# Designing a nanobody against a Clostridium nuclease domain protein

The target is the Phage-Barnase-EndoU-ColicinE5/D-RelE like nuclease 3 domain-containing protein from Clostridium, possibly a single domain of it.

Target sequence: MKKMYRIYKKVGNLNISLIEELIEYDFPSSVYISSRVINHIIKKHGKQFTKTVKNNIIKIMEEIIRCPDYIGIDPLRINSGALELVKKIDSNILLALEYDEEGQYIYVATMYPITESRMISRLNSGRLISCNDEETQDIF

Starting nanobody, numbered sequentially along the chain: QVQLQESGGGLVQPGGSLRLSCAASGTDLSLWAGGWYRQAPGKERELVASIGVRDNTKYAESVEGRFTISRDNVKNTLYLQMNSLKPEDTAMYYCRDKGSRSWGQGTQVTVSS

Folding the sequences together gives this model.
Amino acid sequence: MKKMYRIYKKVGNLNISLIEELIEYDFPSSVYISSRVINHIIKKHGKQFTKTVKNNIIKIMEEIIRCPDYIGIDPLRINSGALELVKKIDSNILLALEYDEEGQYIYVATMYPITESRMISRLNSGRLISCNDEETQDIF
Amino acid sequence: QVQLQESGGGLVQPGGSLRLSCAASGTDLSLWAGGWYRQAPGKERELVASIGVRDNTKYAESVEGRFTISRDNVKNTLYLQMNSLKPEDTAMYYCRDKGSRSWGQGTQVTVSS
């Protein structure tokens, strides 16, 4: 138990006001990453990244957390707080997050480029939504 | 295309009960927060009850203890059970899916002796 908290490095804070509006659940804002997950991302997805993204993985994670373009929910992991953040860097980069309920923190599970066809499919199904869309006041 | 259809409104005497339903298509209500809102003539639309992705609920103070929001993920339907109705509850009631930011057409609830 103790090793999980001491291995992780903080990589940012979620935009709580946006997330709370969309899912209405009080998650912790702090997001963490472990060196083991970083190594896994590079080994599994490293060839899918541009050289710039691969060389700046932590900075890219921090930017995605700070200012995502899209937010998603993994329907198979809803109860574990399975948030997905997507931001256009060179390509659309997806950051998958998971909630450790015992430790009361959120951690990065993986990161990878998401294809345009998958983006469109998830937007059409409602699994992924744009962070920049706002309803007009006149709709009410 | 997202469609939300409310039903279950009507005329009821004070102290009565109604159950509102909101059937959804083109969206999955289990993925995002949902809510019931109401608007009386000449007033702003206000939140009545909401349900989050982990089935956590919130209620306006004016309805807490009398109304219950719930969701059936198999039927893709949002409900509002309204008990101990008061004339002040008279309004057009709307459901909303926060992920798609969609509204239904509304169902009228009228509480009058």
């Amino acid at each position: 138990m103790k090793k999980m908290y001491r291995i992780y490095k903080k990589v940012g804070n979620l935009n709580i006001s946006l997330i709370e509006e969309l899912i209405e659940y009080d998650f912790p804002s702090s997001v963490y990453i472990s060196s083991r997950v970083i190594n896994h991302i590079i080994k599994k997805h490293g060839k899918q990244f541009t050289k710039t993204v691969k060389n700046n993985i932590i900075k890219i994670m921090e930017e995605i957390i700070r200012c995502p373009d899209y937010i998603g929910i993994d329907p198979l992991r809803i109860n574990s707080g399975a948030l997905e953040l997507v931001k256009k860097i060179d390509s659309n980069i997806l950051l998958a997050l998971e909630y450790d309920e015992e430790g009361q923190y959120i951690y990065v599970a993986t990161m990878y480029p998401i294809t345009e066809s998958r983006m469109i499919s998830r937007l059409n199904s409602g699994r992924l939504i744009s962070c920049n869309d706002e309803e007009t006041q006149d709709i009410f | 295309q997202v469609q939300l259809q409310e039903s279950g409104g009507g005329l009821v005497q004070p102290g009565g009960s109604l159950r509102l339903s909101c059937a959804a298509s083109g969206t999955d209500l289990s993925l995002w927060a949902g809510g019931w809102y109401r608007q009386a003539p000449g007033k702003e639309r206000e939140l009545v009850a909401s349900i989050g992705v982990r089935d956590n609920t919130k209620y306006a103070e004016s309805v807490e203890g009398r109304f219950t929001i719930s969701r059936d993920n198999v039927k893709n339907t949002l409900y509002l059970q309204m008990n101990s109705l008061k004339p002040e509850d008279t309004a057009m009631y709307y459901c909303r899916d926060k992920g798609s930011r969609s509204w239904g057409q509304g169902t009228q609830v009228t509480v009058s002796s």

All structures and binding effects here are computed, and none are measured.

## Step 1: S50R

Problem: Evaluate S50R, in CDR2 of the starting design: is it predicted to be a better binder, a worse binder or equivalent?

Solution: A much worse binder. The binder's Ser50 hydrogen-bonds to the target's Glu24, while the variant has no reliable binding pose. Arginine can pair with glutamate, but it is probably too long for a site that serine already spans. The starting design remains the current lead.

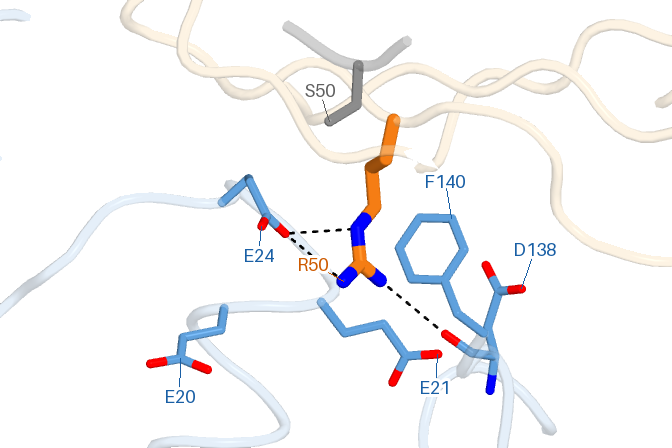
S50R near the target's Glu21 and Glu24, with the old side chain gray, the new one orange and target residues blue. Only one of the repeated predictions is pictured each time, with dashes for its possible hydrogen bonds; the text follows the consensus of the predictions, so the two can differ.

## Step 2: N56L

Problem: Does N56L, in CDR2, show enhanced predicted affinity over the current lead?

Solution: No, diminished. The binder's Asn56 hydrogen-bonds to the backbone of the target's Glu24. Leucine is similar in size but its side chain cannot make that bond, which may explain the loss. The variant's placement is uncertain, and asparagine stays.

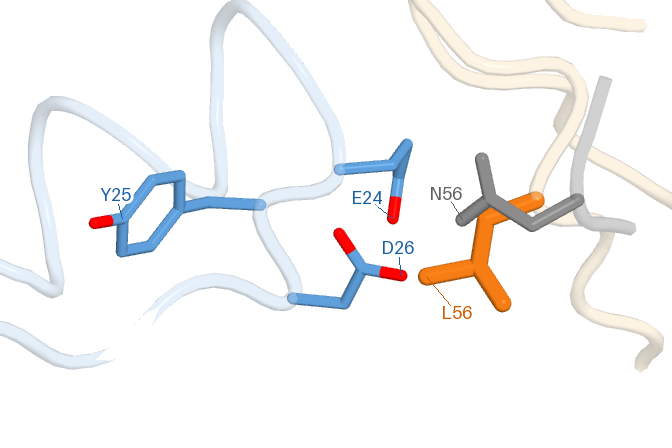
N56L beside the target's Glu24, Tyr25 and Asp26.

## Step 3: R54Y and R101V

Problem: Say whether R54Y in CDR2, together with R101V in CDR3, raises predicted binding.

Solution: It doesn't; it lowers it sharply. The binder's Arg54 lies against the target's Tyr25 and hydrogen-bonds to the backbone of Asn79, while the binder's Arg101 rests on the target's Asp133. Removing both positive charges may suit this acidic surface poorly, but the variant cannot be placed reliably and neither change can be singled out. Both are dropped.

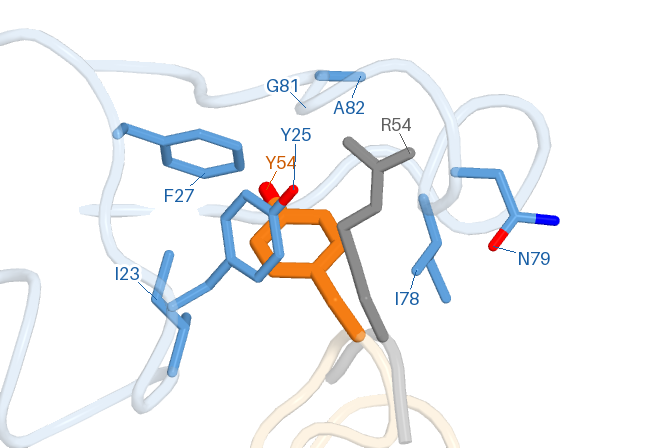
R54Y laid onto the earlier design's pose, near the target's Tyr25, Phe27 and Asn79.

## Step 4: R101P

Problem: What would you expect R101P, in CDR3, to do to binding strength, if anything?

Solution: Probably weaken it. Proline lacks the reach and charge that the binder's Arg101 brings to the target's Asp133, and it restricts the backbone. Either could matter, as no dependable pose emerges. Arginine is kept.

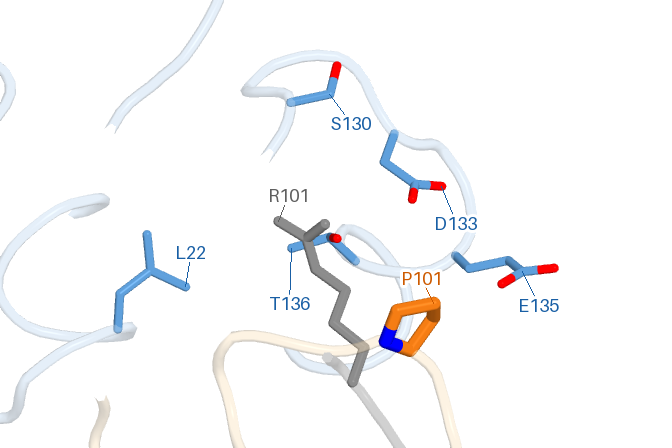
R101P near the target's Ser130, Asp133 and Glu135.

## Step 5: L31Y

Problem: Evaluate L31Y, in CDR1: does the prediction make it a better binder, a worse binder or equivalent?

Solution: A much better binder. The binder's Leu31 sits against the target's Pro75 and Arg127. Tyrosine keeps those contacts and extends to Ile73 and Gly126. Its broad, flat ring probably covers these two target loops more fully than leucine can. This variant becomes the current lead.

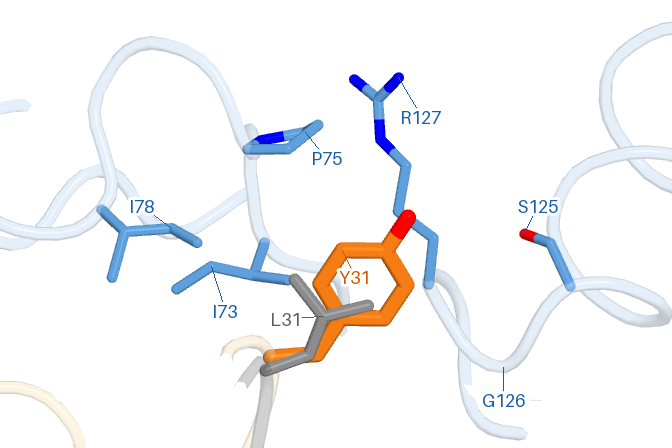
L31Y among the target's Ile73, Pro75, Gly126 and Arg127.

## Step 6: S30D and R54K

Problem: Does the variant with S30D in CDR1 and R54K in CDR2 show enhanced predicted affinity?

Solution: No, greatly diminished. In the current lead, the binder's Ser30 grazes the target's Ile78. The binder's Arg54 contacts the target's Tyr25 and Asn79 and now also forms a salt bridge with Glu101. Aspartate puts a charge beside a hydrophobic residue, whereas lysine keeps arginine's charge with less reach. With no trustworthy pose, the paired changes cannot be told apart, and the lead stands.

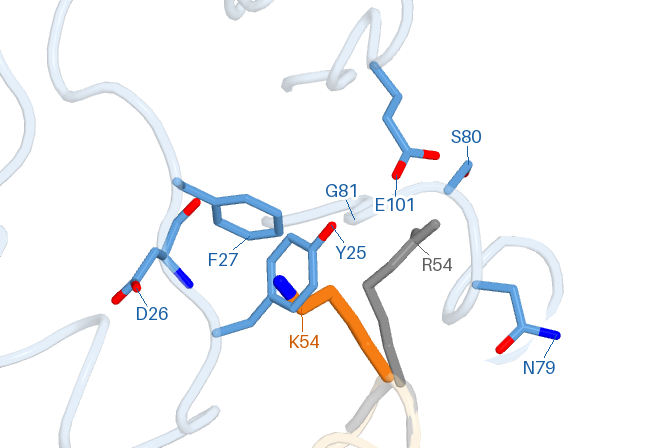
R54K laid onto the earlier design's pose, near the target's Tyr25, Asn79 and Glu101.

## Step 7: G99L

Problem: Say whether G99L, in CDR3, raises predicted binding.

Solution: It doesn't; it lowers it greatly. The binder's Gly99 only brushes the target's Leu22 and Ile129. Those hydrophobic neighbors might seem to invite leucine, yet the variant finds no convincing pose. The loop may need glycine's small size or its backbone freedom, and glycine stays.

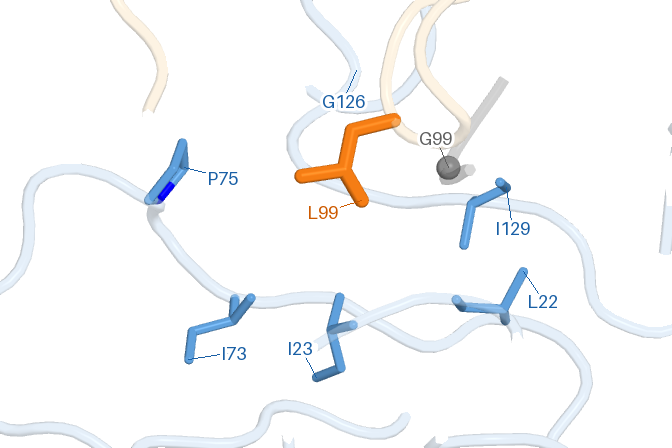
G99L near the target's Leu22, Ile23 and Ile129.

## Step 8: T27Q and Y31V

Problem: What would you expect T27Q and Y31V, both in CDR1, to do to binding strength?

Solution: Probably weaken it a great deal. The binder's position 27 trades faint contact with the target's Ser125 and Gly126 for faint contact with Asn124. The binder's Val31 only skims the target's Ile73, Pro75 and Ile78, losing tyrosine's packing on Gly126 and Arg127. That fits a need for a large side chain at 31, though T27Q may contribute too. Neither change is kept.

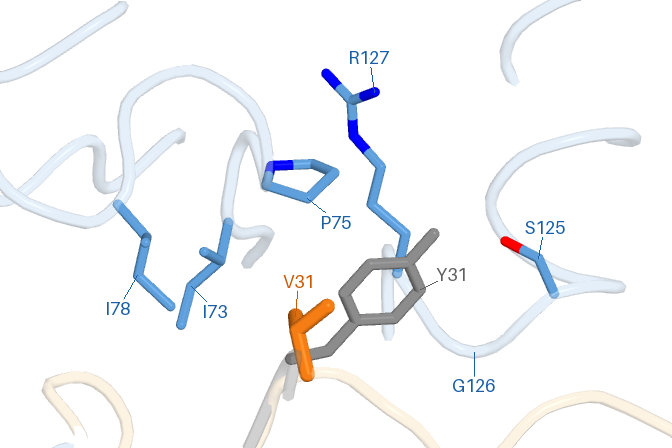
Y31V among the target's Ile73, Pro75, Ile78 and Arg127.

## Step 9: S50Y

Problem: Evaluate S50Y, in CDR2: better, worse or equivalent in predicted binding?

Solution: Far worse. Tyrosine has a hydroxyl, as the binder's Ser50 does, but holds it much farther from the backbone, probably out of position for the target's Glu24. The pose is unresolved. As with arginine, the likely trouble is bulk, and serine stays.

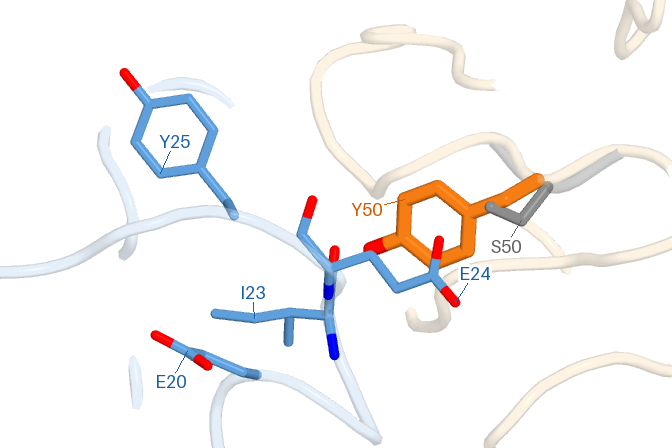
S50Y laid onto the earlier design's pose, near the target's Ile23, Glu24 and Tyr25.

## Step 10: T27L

Problem: Does T27L, in CDR1, show enhanced predicted affinity over the current lead?

Solution: No, diminished. The binder's Thr27 lightly touches the target's Ser125 and Gly126, and leucine grazes only Ser125. A hydrophobic side chain has little to gain at this polar edge, but such faint contacts do not really explain the drop. Threonine is retained.

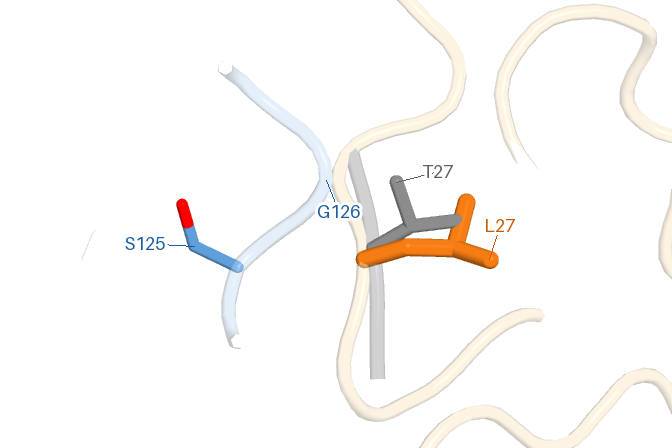
T27L beside the target's Ser125 and Gly126.

## Step 11: G52D

Problem: Say whether G52D, in CDR2, raises predicted binding.

Solution: It doesn't; it lowers it substantially. The binder's Gly52 just reaches the target's Ile23 and Glu24. Aspartate adds bulk and a negative charge near that glutamate, so crowding and repulsion are both plausible, although no firm pose confirms either. The change is discarded.

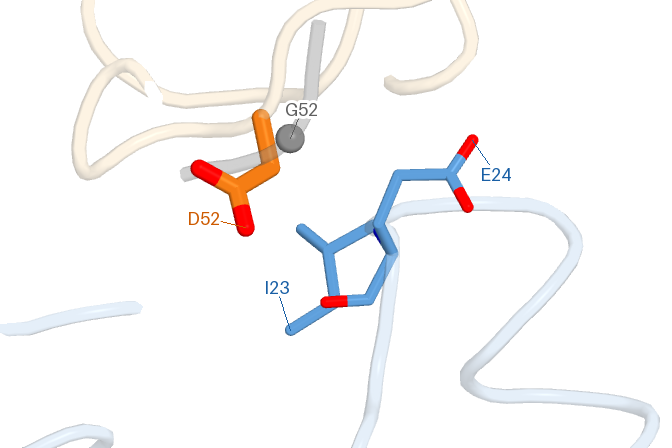
G52D beside the target's Ile23 and Glu24.

## Step 12: Y31R and A33V

Problem: What would you expect Y31R and A33V, both in CDR1, to do to binding strength?

Solution: Probably weaken it severely. Arginine replaces the binder's well-packed Tyr31 ring with a positive charge near the target's Arg127. Valine adds a branch where the binder's Ala33 fits against the target's Ile23 and Glu24 and makes a backbone-to-backbone hydrogen bond with Leu22. The variant is not confidently docked, and either change could be responsible. The lead is unchanged.

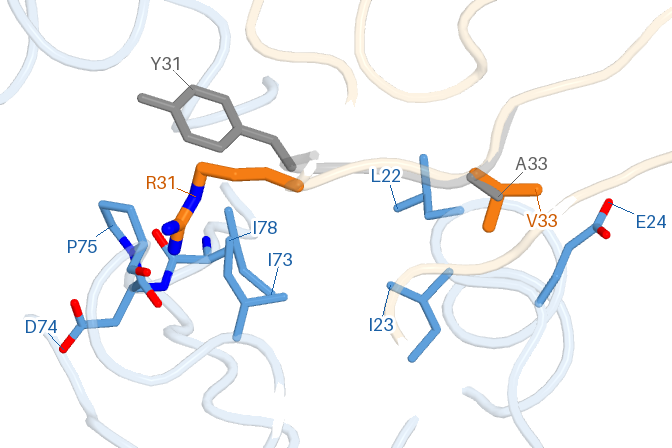
Y31R and A33V laid onto the earlier design's pose, near the target's Leu22, Ile23, Ile73 and Pro75.

## Step 13: G99P

Problem: Evaluate G99P, in CDR3: is the predicted binder better, worse or equivalent?

Solution: Much worse. Proline puts a rigid ring where the binder's Gly99 passes the target's Leu22 and Ile129, and the binding mode becomes uncertain. Together with the leucine result, this suggests that light contact need not mean room for a side chain. Glycine remains.

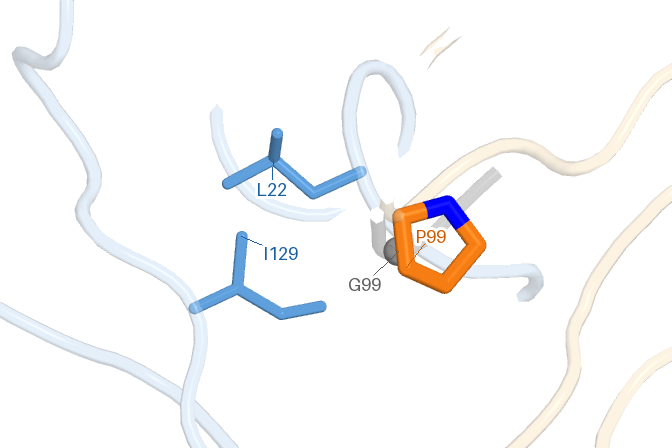
G99P beside the target's Leu22 and Ile129.

## Step 14: A33Y

Problem: Does A33Y, in CDR1, show enhanced predicted affinity over the current lead?

Solution: No, strongly diminished. The binder's Ala33 lies close enough to the target's Leu22 for their backbones to hydrogen-bond, with Ile23 and Glu24 alongside. A tyrosine ring probably prevents that close approach, and no credible pose is found. Alanine stays.

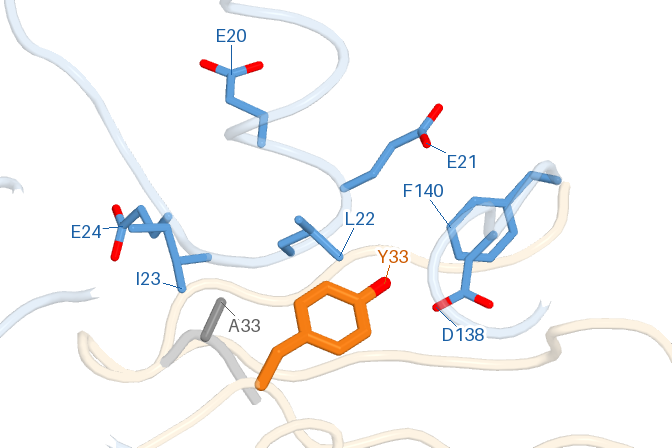
A33Y near the target's Leu22, Ile23 and Glu24.

## Step 15: W32M and N56S

Problem: Say whether W32M in CDR1, with N56S in CDR2, raises predicted binding.

Solution: It doesn't; it lowers it drastically. The binder's Trp32 nestles among the target's Leu22, Ile23, Ile71, Gly72, Ile73 and Ile129, and hydrogen-bonds to the backbone of Gly126. Methionine is hydrophobic but lacks the broad ring and its NH donor. Serine at binder position 56 may also fall short of the target's Glu24 backbone. The pose is doubtful and the effects are inseparable, so both changes go.

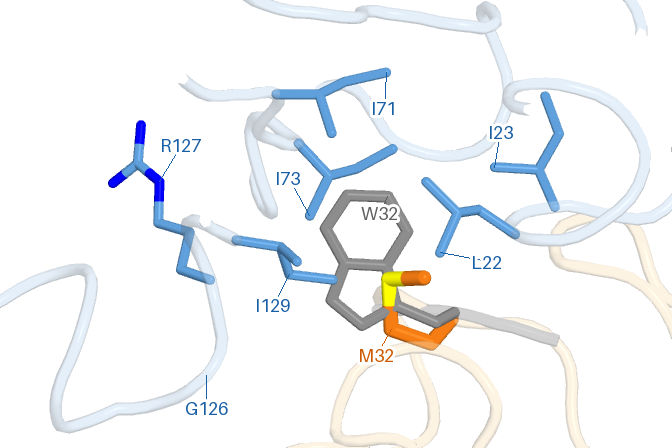
W32M laid onto the earlier design's pose, among the target's Leu22, Ile71, Ile73, Gly126 and Ile129.

## Step 16: R54K and K98H

Problem: What would you expect R54K in CDR2, with K98H in CDR3, to do to binding strength?

Solution: Probably strengthen it. The binder's Lys54 packs against and hydrogen-bonds to the target's Tyr25, giving up arginine's links to Asn79 and Glu101. The binder's position 98 exchanges a salt bridge with the target's Glu24 for a hydrogen bond to the backbone of Glu21.

With salt bridges lost, the contacts do not readily explain the gain, and neither change alone can claim it. Lysine is evidently tolerated here, which casts suspicion on S30D in step 6. Both changes enter the current lead.

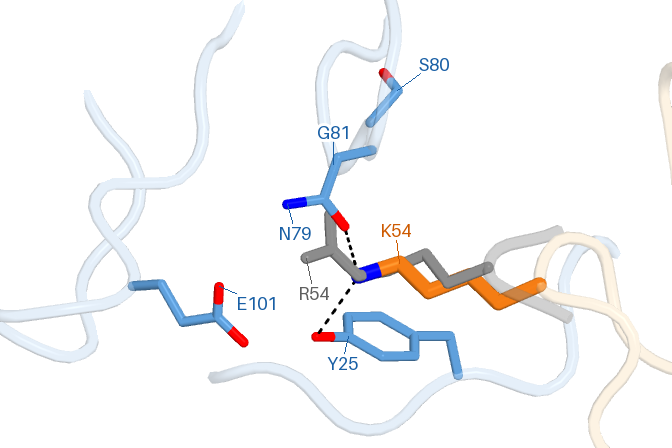
R54K near the target's Tyr25, Asn79 and Glu101.

## Step 17: V53M

Problem: Evaluate V53M, in CDR2: is it predicted to be a better binder, a worse binder or equivalent?

Solution: A better binder. The binder's position 53 keeps its backbone-to-backbone hydrogen bond with the target's Ile23. Where valine packs against Ile23, the longer, flexible methionine reaches Tyr25, Asn79 and Gly81, probably filling space that valine leaves open.

Its binder neighbors adjust too. Ser50 gains packing against the target's Glu24, Asn56 settles against Tyr25, and Lys54 gains a backbone hydrogen bond to Asn79, while Ala33 loses its packing on Glu24. This variant becomes the current lead.

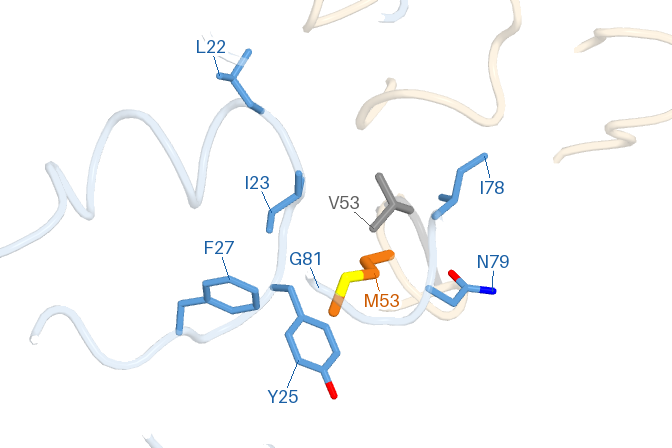
V53M among the target's Ile23, Tyr25, Asn79 and Gly81.

## Step 18: W32M and K54Q

Problem: Does the variant with W32M in CDR1 and K54Q in CDR2 show enhanced predicted affinity?

Solution: No, heavily diminished. Methionine again removes the binder's Trp32 ring from its hydrophobic site. In the current lead, the binder's Lys54 lies against the target's Tyr25 and Asn79 and forms a salt bridge with Glu101, which neutral glutamine cannot make. No pose is secure. Both W32M variants fare badly, which points toward tryptophan, though each carries another change. Neither change is adopted.

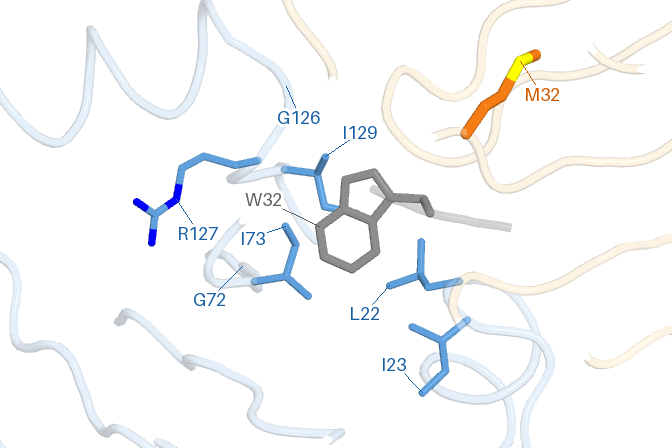
W32M laid onto the earlier design's pose, near the target's Leu22, Ile73, Gly126 and Ile129.

## What this target wants from a binder

The best design overall comes from step 17 and carries L31Y, V53M, R54K and K98H. It is predicted to bind far better than the start, with a confidently modelled interface.

Final sequence: QVQLQESGGGLVQPGGSLRLSCAASGTDLSYWAGGWYRQAPGKERELVASIGMKDNTKYAESVEGRFTISRDNVKNTLYLQMNSLKPEDTAMYYCRDHGSRSWGQGTQVTVSS

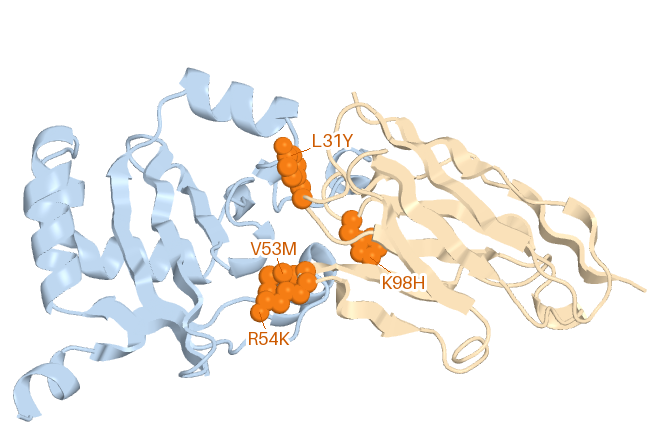
The whole final complex, with the target pale blue, the binder pale orange and the side chains that differ from the start as orange spheres.

The predictions favor two aromatic anchors in the binder's CDR1. Tyr31 covers the target's Ile73, Pro75, Ile78, Gly126 and Arg127, and Trp32 occupies the hydrophobic site around Leu22, Ile71 and Ile129.

They also favor a close fit along the target's Leu22 to Tyr25. The binder's Ala33 and Met53 make backbone hydrogen bonds there, with a small side chain at 33 and a long, flexible one at 53. The binder's Ser50 and Asn56 supply compact polar groups for the target's Glu24.

Around this core, the favored design has basic or polar side chains. The binder's Lys54 pairs with the target's Glu101, Lys58 rests on Glu24, and Arg96 pairs with Glu21. The binder's His98 and Arg101 hydrogen-bond to the target's backbone at Glu21 and Ser130, respectively. Support for Lys54 and His98 comes only as a pair, and positions 58 and 96 are untested.

The predictions argue against bulk at binder positions 33 and 50, replacing the glycines at 52 and 99, leucine at 27 or 56, and proline at 101. Less directly, they discourage giving up either aromatic anchor or placing an acid at 30.